Replacements in a minibinder for Immunity protein 53

The target is Immunity protein 53 from Paenibacillus, or possibly one domain of it.

Target sequence: MGTDIHCFVEQKMYRYAGLDDTGIWISIDKWTKSSWAILYSERNEEAPWVVEREDMIFKDRNYNLFAILANIRNSDQMPFISEPRGLPDDVSPEIRLQMKYGDYHSTTWFTAKELLEYNWDQVFEFEDETMDGKVFIDTVNYMECSRAFLDVVKRLVARENPSNMRLIITFDS

Starting minibinder: MTEKEKEVVKEVYERAFDILEEMVEHRDSVYEFFYKHLGSPEDPPDLWWEIKEDLIKMQKDLEKLLE

Here is the predicted structure of the unmutated complex.
């Protein structure tokens, strides 16, 4: 069984004057009524709204990326951005409700600014062995494992202040 | 755009924000009420989502107009 990443996106909206602490985080994902929740509503086992797979901003099984983002399956102890931060207190209601019903773990969040400012030019080196016991140096190139993810982040903020875009990131098993 | 026109646009922007803020604050309560009492899994609260998307787009367009 593999682990999948789930990314949700919020945009911070402000009153016109741009005053501190006047902003609210709003989910900008496309939420649709779950056909599964419609069929099994009496069981109360599924979230009533979902972001369908074709509407997800990012989906991949990239364990090096997961390790770098949140120390997920990071047995080689690669440098990472942070331990999972949990769900922010001011998260949008759609995402809060989704986390209630999902079988998720290691929930975290980052602003797009944080993600774009992280040093993705790193190369992590580690010792590995061939099947016949020869030791060699292998590497993880952070940009190579993150390029698709960072391209999504860049598109999200093409017209926006990166500090006003936030990704809520969680994992399933 | 005149100063008077800018003031009207700012007021519309603030009204749109007020509505958006109330939708975020009361969404779970209103949606659970709608789902529980209307009793139809096929009656979409999609109107709620569509209104939210329209408000966000309107505020962004108004911001561009005020630049």
């Amino acid at each position: 069984m593999g682990t999948d990443i789930h990314c949700f996106v919020e945009q911070k909206m402000y009153r016109y004057a741009g005053l501190d602490d006047t902003g609210i985080w709003i989910s900008i994902d496309k939420w649709t009524k779950s056909s599964w929740a419609i069929l099994y509503s009496e069981r109360n086992e599924e979230a009533p709204w979902v972001v369908e797979r074709e509407d997800m901003i990012f989906k991949d099984r990239n364990y090096n990326l997961f390790a770098i983002l949140a120390n997920i399956r990071n047995s080689d102890q690669m440098p990472f951005i942070s331990e999972p931060r949990g769900l922010p207190d001011d998260v949008s209601p759609e995402i809060r409700l989704q986390m209630k019903y999902g079988d998720y773990h290691s929930t975290t969040w980052f602003t797009a600014k944080e993600l774009l400012e992280y040093n993705w030019d790193q190369v992590f080196e580690f010792e590995d062995e061939t099947m016949d016991g020869k030791v060699f140096i292998d590497t993880v190139n952070y940009m190579e494992c993150s390029r698709a993810f960072l391209d999504v982040v860049k598109r999200l903020v093409a017209r926006e202040n990166p500090s006003n875009m936030r990704l809520i990131i969680t994992f399933d098993s | 755009m005149t100063e008077k026109e800018k003031e009207v646009v700012k007021e519309v922007y603030e009204r749109a924000f007020d509505i958006l803020e109330e939708m975020v604050e009361h969404r779970d309560s209103v949606y659970e009420f709608f789902y529980k009492h209307l009793g139809s899994p096929e009656d979409p609260p999609d109107l709620w989502w569509e209104i939210k998307e329209d408000l966000i787009k309107m505020q962004k367009d108004l911001e561009k107009l005020l630049e």

All structures here are computed, and every effect on binding is an estimate from them that no experiment has tested.

Step 1. Leu66Tyr, at the end of the binder's second helix, leaves the modelled interface essentially unchanged. The starting design has no reliable placement on the target, and exchanging an aliphatic side chain for an aromatic one here does not supply it. The starting design remains the running best.

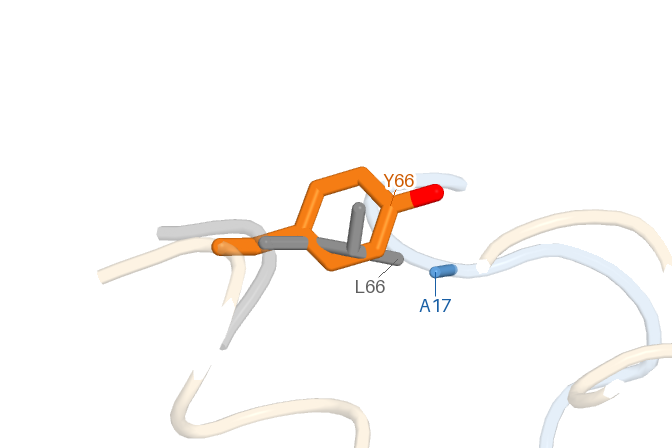
Leu66Tyr near target Ala17, with the old binder overlaid on the new pose and the old side chain in gray, the new one in orange and target residues in blue. In every panel, a dashed line is a polar contact in that particular model; the discussion ignores those that don't recur across predictions.

Step 2. With Trp49Tyr, in the binder's second helix, the modelled interface holds about level. The side chain stays aromatic but becomes smaller. Neither version docks convincingly, so this says little about what the position needs, and the tryptophan stays.

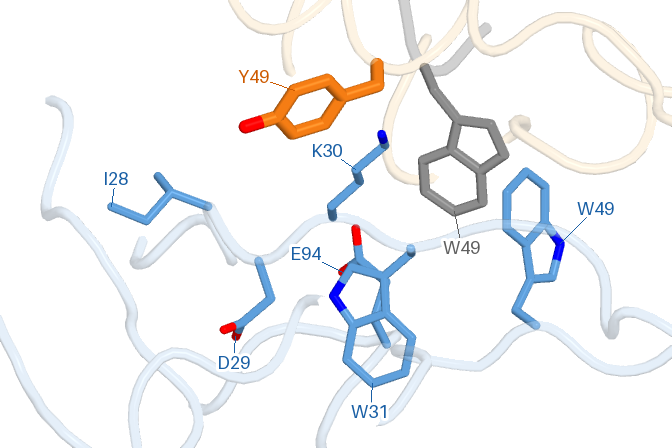
Binder Trp49Tyr with target Ile28, Asp29, Lys30, Trp31, Trp49 and Glu94.

Step 3. Glu14Leu, in the first helix, makes the modelled interface deteriorate. Leucine trades a charged, well-hydrated group for a branched hydrocarbon, which could be costly at a partly exposed site. There are no dependable contacts against which to check that idea. Glu14 is retained.

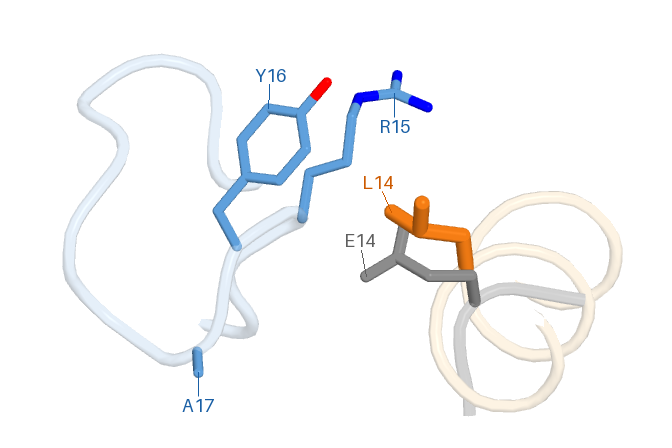
Glu14Leu with target Arg15, Tyr16 and Ala17.

Step 4. Tyr13Trp, also in the first helix, has no appreciable effect on the modelled interface. Indole offers more surface than the tyrosine ring, but the binder's position is as uncertain as before. The replacement is not carried forward.

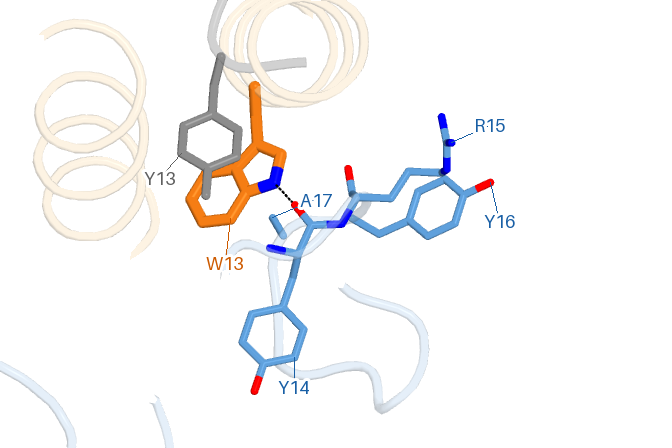
Tyr13Trp with target Tyr14, Arg15, Tyr16 and Ala17.

Step 5. Lys64Ala removes a positive charge late in the second helix, and the modelled interface stays much as it was. The lysine had no trustworthy placement, and the alanine makes no consistent contact with the target. Alanine suits a helix, but brings no evident benefit here, so the lysine stays.

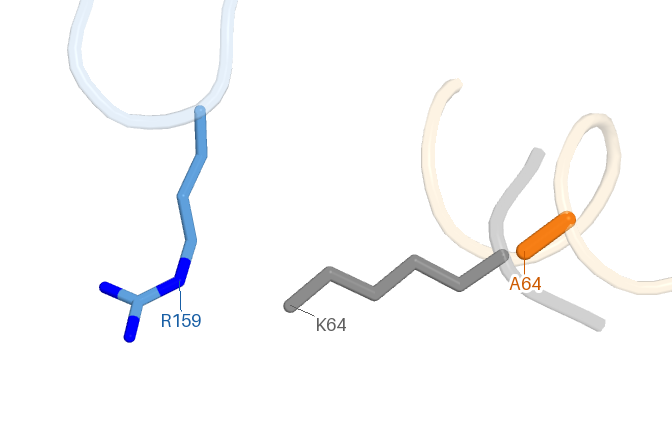
Lys64Ala near target Arg159.

Step 6. After Tyr31Phe, in the first helix, the modelled interface is about the same. This keeps the ring and removes only its hydroxyl. With the docking unresolved in both designs, it is weak evidence that the hydroxyl is dispensable. Tyr31 is kept.

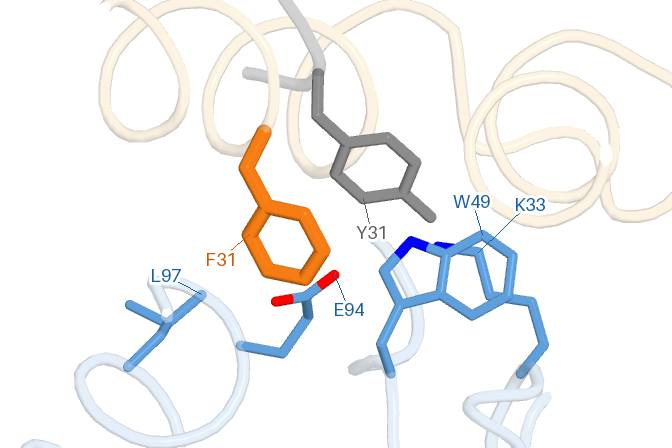
Tyr31Phe with target Lys33, Trp49, Glu94 and Leu97.

Step 7. Ile56Asp causes the modelled interface to deteriorate, and is dropped. It puts a short, charged side chain with low helix propensity in place of a hydrophobic one in the second helix. Either the lost nonpolar surface or a less stable helix could be responsible, and neither model is firm enough to tell which.

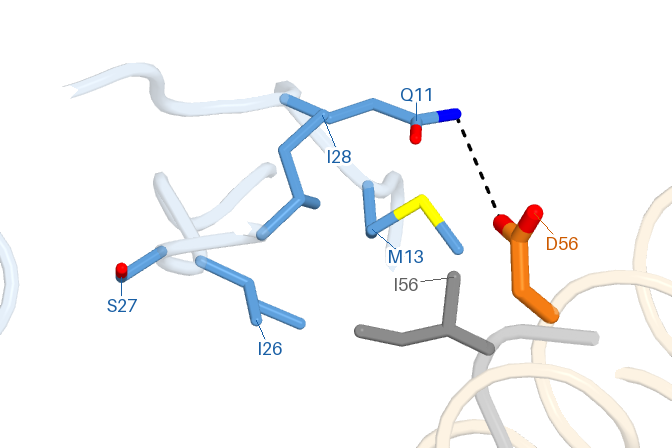
Ile56Asp with target Gln11, Met13, Ile26, Ser27 and Ile28.

Step 8. Tyr13Leu leaves the modelled interface roughly where it stands. Like the larger tryptophan at this position, the smaller, nonaromatic leucine fails to settle the binder on the target. The tyrosine remains.

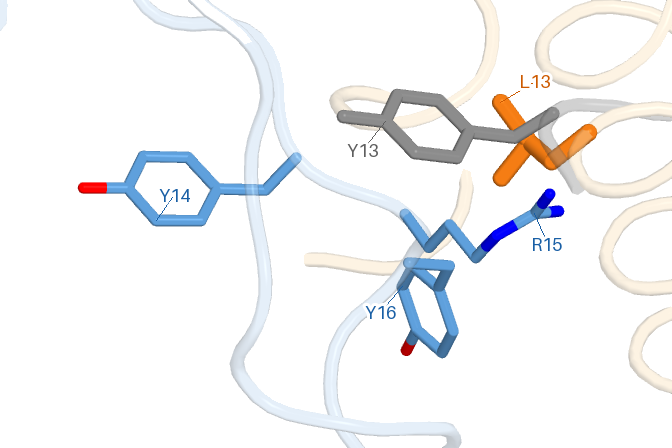
Tyr13Leu with target Tyr14, Arg15 and Tyr16.

Step 9. When Phe17His is made in the first helix, the modelled interface deteriorates. Histidine keeps a flat ring, but one that is smaller and more polar, so the position may depend on hydrophobic surface. That is an inference from chemistry alone, since both poses are uncertain. Phe17 stays.

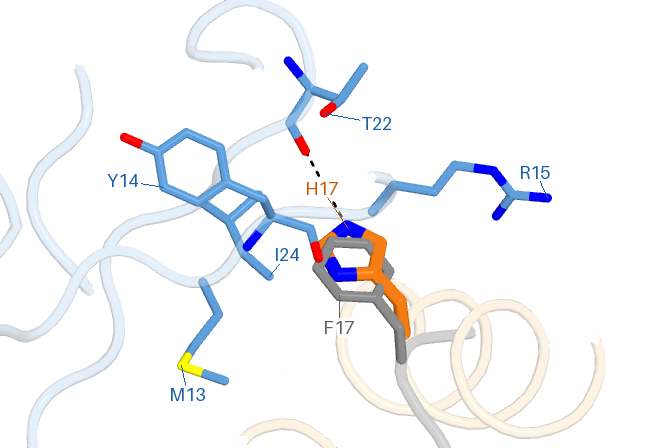
Phe17His with target Met13, Tyr14, Arg15, Thr22 and Ile24.

Step 10. Lys52Pro makes little difference to the modelled interface. A proline within the second helix would be expected to disturb its backbone hydrogen bonding, but there is no well-defined complex here to disrupt. I would not read this as tolerance of proline, and the starting design is still the running best.

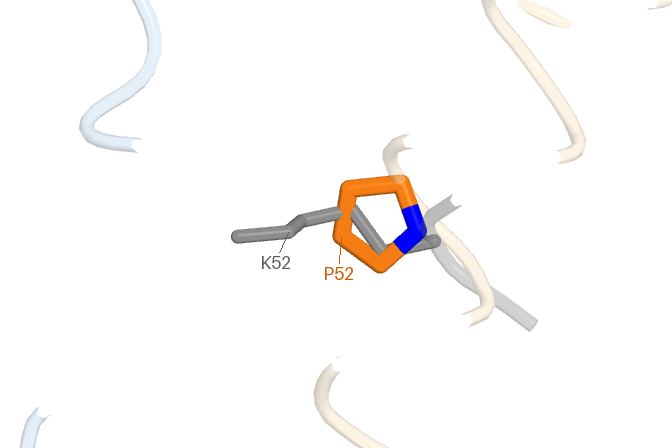
Lys52Pro, with the old binder overlaid on the new pose and no target residue near enough to show.

Step 11. With Trp48Tyr, in the second helix, the modelled interface improves greatly. The binder now takes up a defined position, with Tyr48 resting against the target's Trp49, a loop residue. Tyrosine retains an aromatic face for that partner while taking less room than tryptophan, which may let the surrounding surfaces meet. No reliable earlier pose exists to show that the tryptophan was in the way, so this explanation is tentative. The variant becomes the running best.

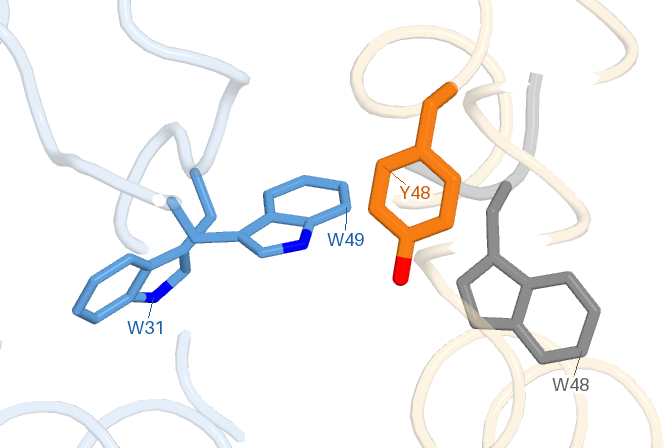
Trp48Tyr with target Trp31 and Trp49.

Step 12. Trp49His, at the next binder position, makes the modelled interface deteriorate sharply. The tryptophan lies against target Asp29 and Lys30, whereas histidine keeps only Lys30. Binder Pro45 comes into contact with target Thr32, but binder Val24 loses target Glu94 and binder Tyr35 loses target Asn44. The broad indole probably helps seat the binder on this loop, and a small polar ring covers too little of it. Tyrosine was neutral here, but was tried before the binder had a defined pose. The tryptophan is retained.

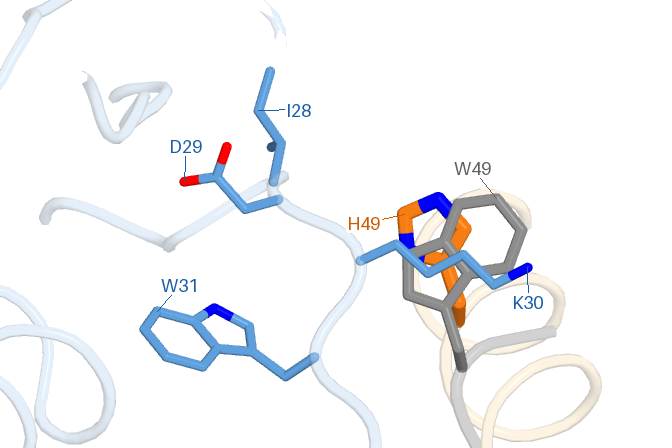
Binder Trp49His with target Ile28, Asp29, Lys30 and Trp31.

Step 13. Gln59Tyr, in the second helix, leaves the modelled interface about level. Both side chains contact Met13 on a target strand, and tyrosine adds a hydrogen bond to the backbone of target Tyr14. Meanwhile binder Leu20 loses its packing against target Ile26. The gain and loss may offset each other, and the running best keeps Gln59.

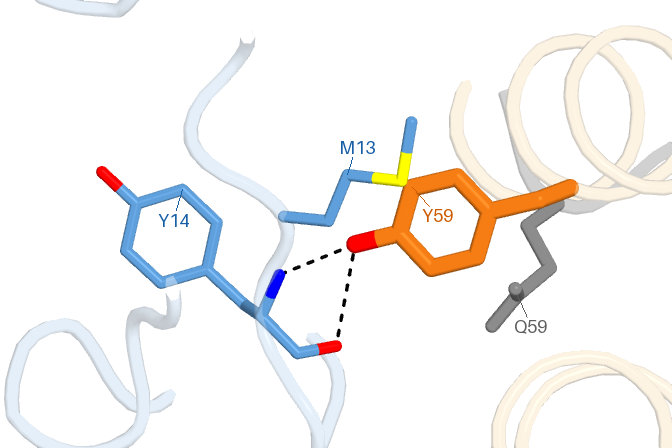
Gln59Tyr with target Met13 and Tyr14.

Step 14. Glu14Asp shortens the side chain by one methylene, and the modelled interface deteriorates. Glutamate packs against target Tyr16. Aspartate also touches target Arg15 and hydrogen-bonds to the backbone of Tyr16 and Ala17, while binder Lys10 and Leu66 reach Tyr16 and binder Glu21 reaches target Ile24. Against this, binder Tyr13 loses target Ala17, and the salt bridge from binder Asp46 to target Lys30 disappears. The contacts alone do not explain the decline. Since leucine also fared worse, the position may need glutamate's combination of length and charge, and Glu14 stays.

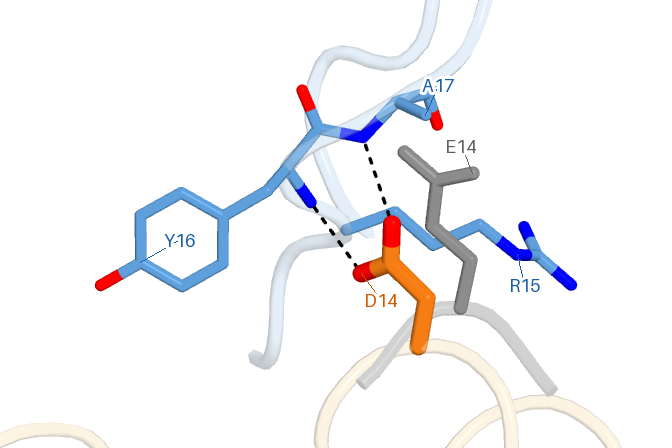
Glu14Asp with target Arg15, Tyr16 and Ala17.

Step 15. With Pro45Asn, near the start of the second helix, the modelled interface improves. Proline made no persistent contact with the target. Asparagine lies against the target's loop residues Thr32 and Lys33 and hydrogen-bonds to the Lys33 backbone, and binder Tyr35 gains a hydrogen bond to target Asn44. A small amide suits exposed loop backbone, which probably accounts for the gain, although removing the proline's constraint may also help. The running best now carries Pro45Asn/Trp48Tyr.

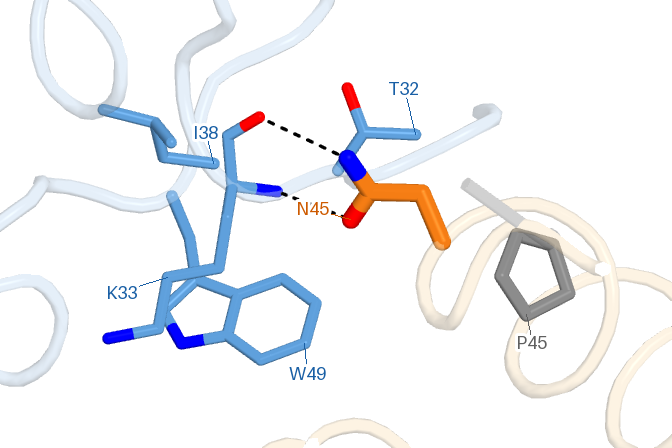
Pro45Asn with target Thr32, Lys33, Ile38 and Trp49, with the old binder overlaid on the new pose.

Step 16. Lys60Met, in the second helix, produces no real change in the modelled interface. Lysine packs against target Gln11 and forms a salt bridge with target Glu160, while methionine only grazes these residues, Met13 and Arg159. Binder Glu53 gains a salt bridge to target Arg159, and one like-charge approach gives way to another: binder Glu32 leaves target Glu45 as binder Asp28 nears target Glu46. The bond from binder Tyr35 to target Asn44 is lost, as is the contact of binder Trp49 with target Asp29. These shifts seem to balance, suggesting that the lysine's salt bridge is replaceable. The replacement is not adopted.

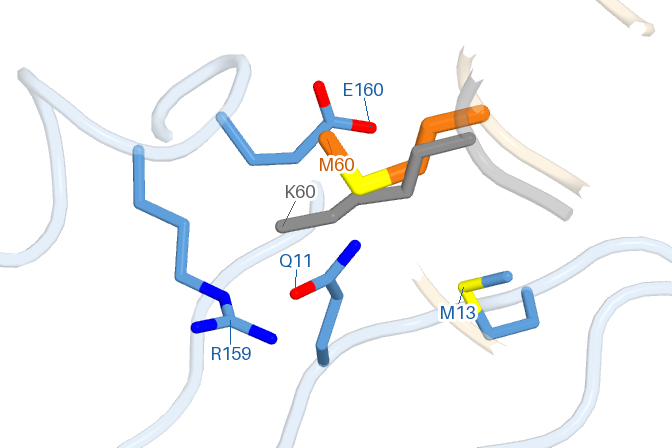
Lys60Met with target Gln11, Met13, Arg159 and Glu160.

Step 17. Lys4Glu reverses a charge near the binder's N terminus, and the modelled interface is effectively unchanged. Neither side chain engages the target consistently, which fits a position outside the interface. Binder Lys60 loses its packing against target Gln11, at no evident cost. The running best keeps Lys4.

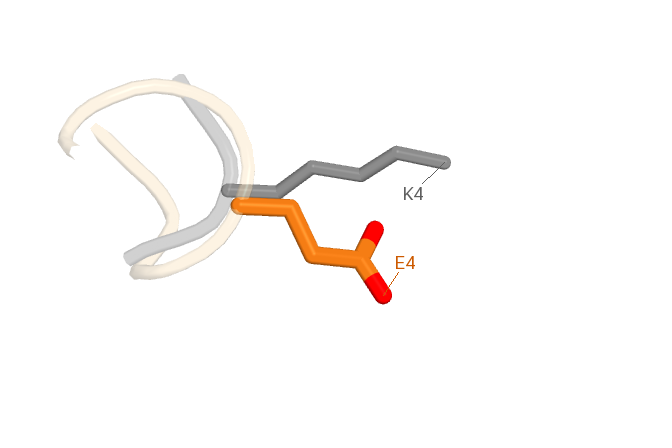
Lys4Glu, with no target residue close enough to appear.

Step 18. On making Tyr31Arg, the modelled interface deteriorates severely. Arginine contacts the same target residues as tyrosine, Lys33 and Trp49, but binder Tyr35 loses its hydrogen bond to target Asn44 and binder Ile56 comes away from target Ile26. A flexible, positive side chain beside Lys33 is probably a poor substitute for a rigid, neutral ring. The earlier neutral result with phenylalanine fits that reading, though it came from an uncertain pose. Tyr31 is retained.

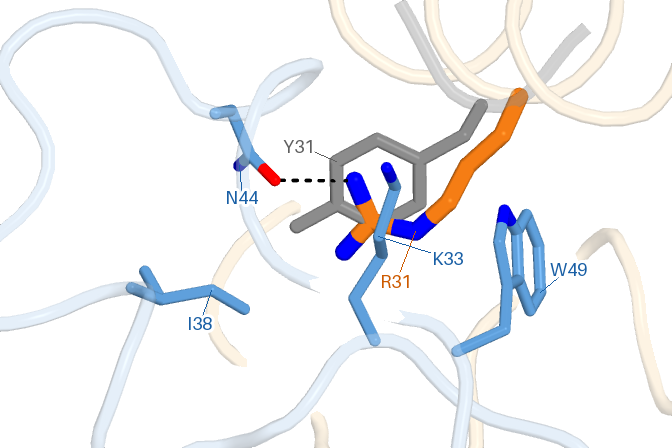
Tyr31Arg with target Lys33, Ile38, Asn44 and Trp49.

The best design overall is Pro45Asn/Trp48Tyr, whose modelled interface is far better than that of the starting design and is predicted with confidence.

Final sequence: MTEKEKEVVKEVYERAFDILEEMVEHRDSVYEFFYKHLGSPEDPNDLYWEIKEDLIKMQKDLEKLLE

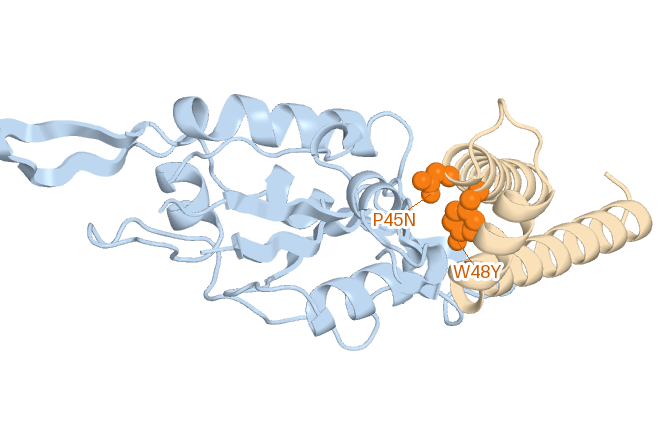
The final complex, with the target in pale blue, the binder in pale orange and the replaced side chains, Asn45 and Tyr48, as orange spheres.

The predictions favor a binder that sets aromatic side chains against the target's loops. Binder Tyr48 and Tyr31 both meet target Trp49, with tyrosine strongly preferred to tryptophan at position 48, and the binder's own Trp49 covers target Ile28, Asp29 and Lys30. Beside these rings, the models favor asparagine over proline at position 45, where it bonds to the backbone of target Lys33.

On the target's strands, the predictions favor hydrophobic side chains. In the final model, binder Phe17 and Ile56 both pack against target Met13 and Ile26, which may explain why polar replacements fared worse even before the pose was defined. At binder position 14, against target Tyr16, glutamate is preferred to both leucine and aspartate. Salt bridges join binder Asp18 and Glu21 to target Arg15, binder Asp28 to target Lys33, and binder Lys52 to target Glu94, but their individual worth is not established. Positions 4, 59 and 60 each tolerate the replacement tried.

The predictions argue against a small polar ring at binder positions 17 and 49, an acid at 56, and arginine at 31. They also caution against judging a replacement by its own contacts, since a side chain can keep its partners or gain hydrogen bonds while the modelled interface as a whole deteriorates.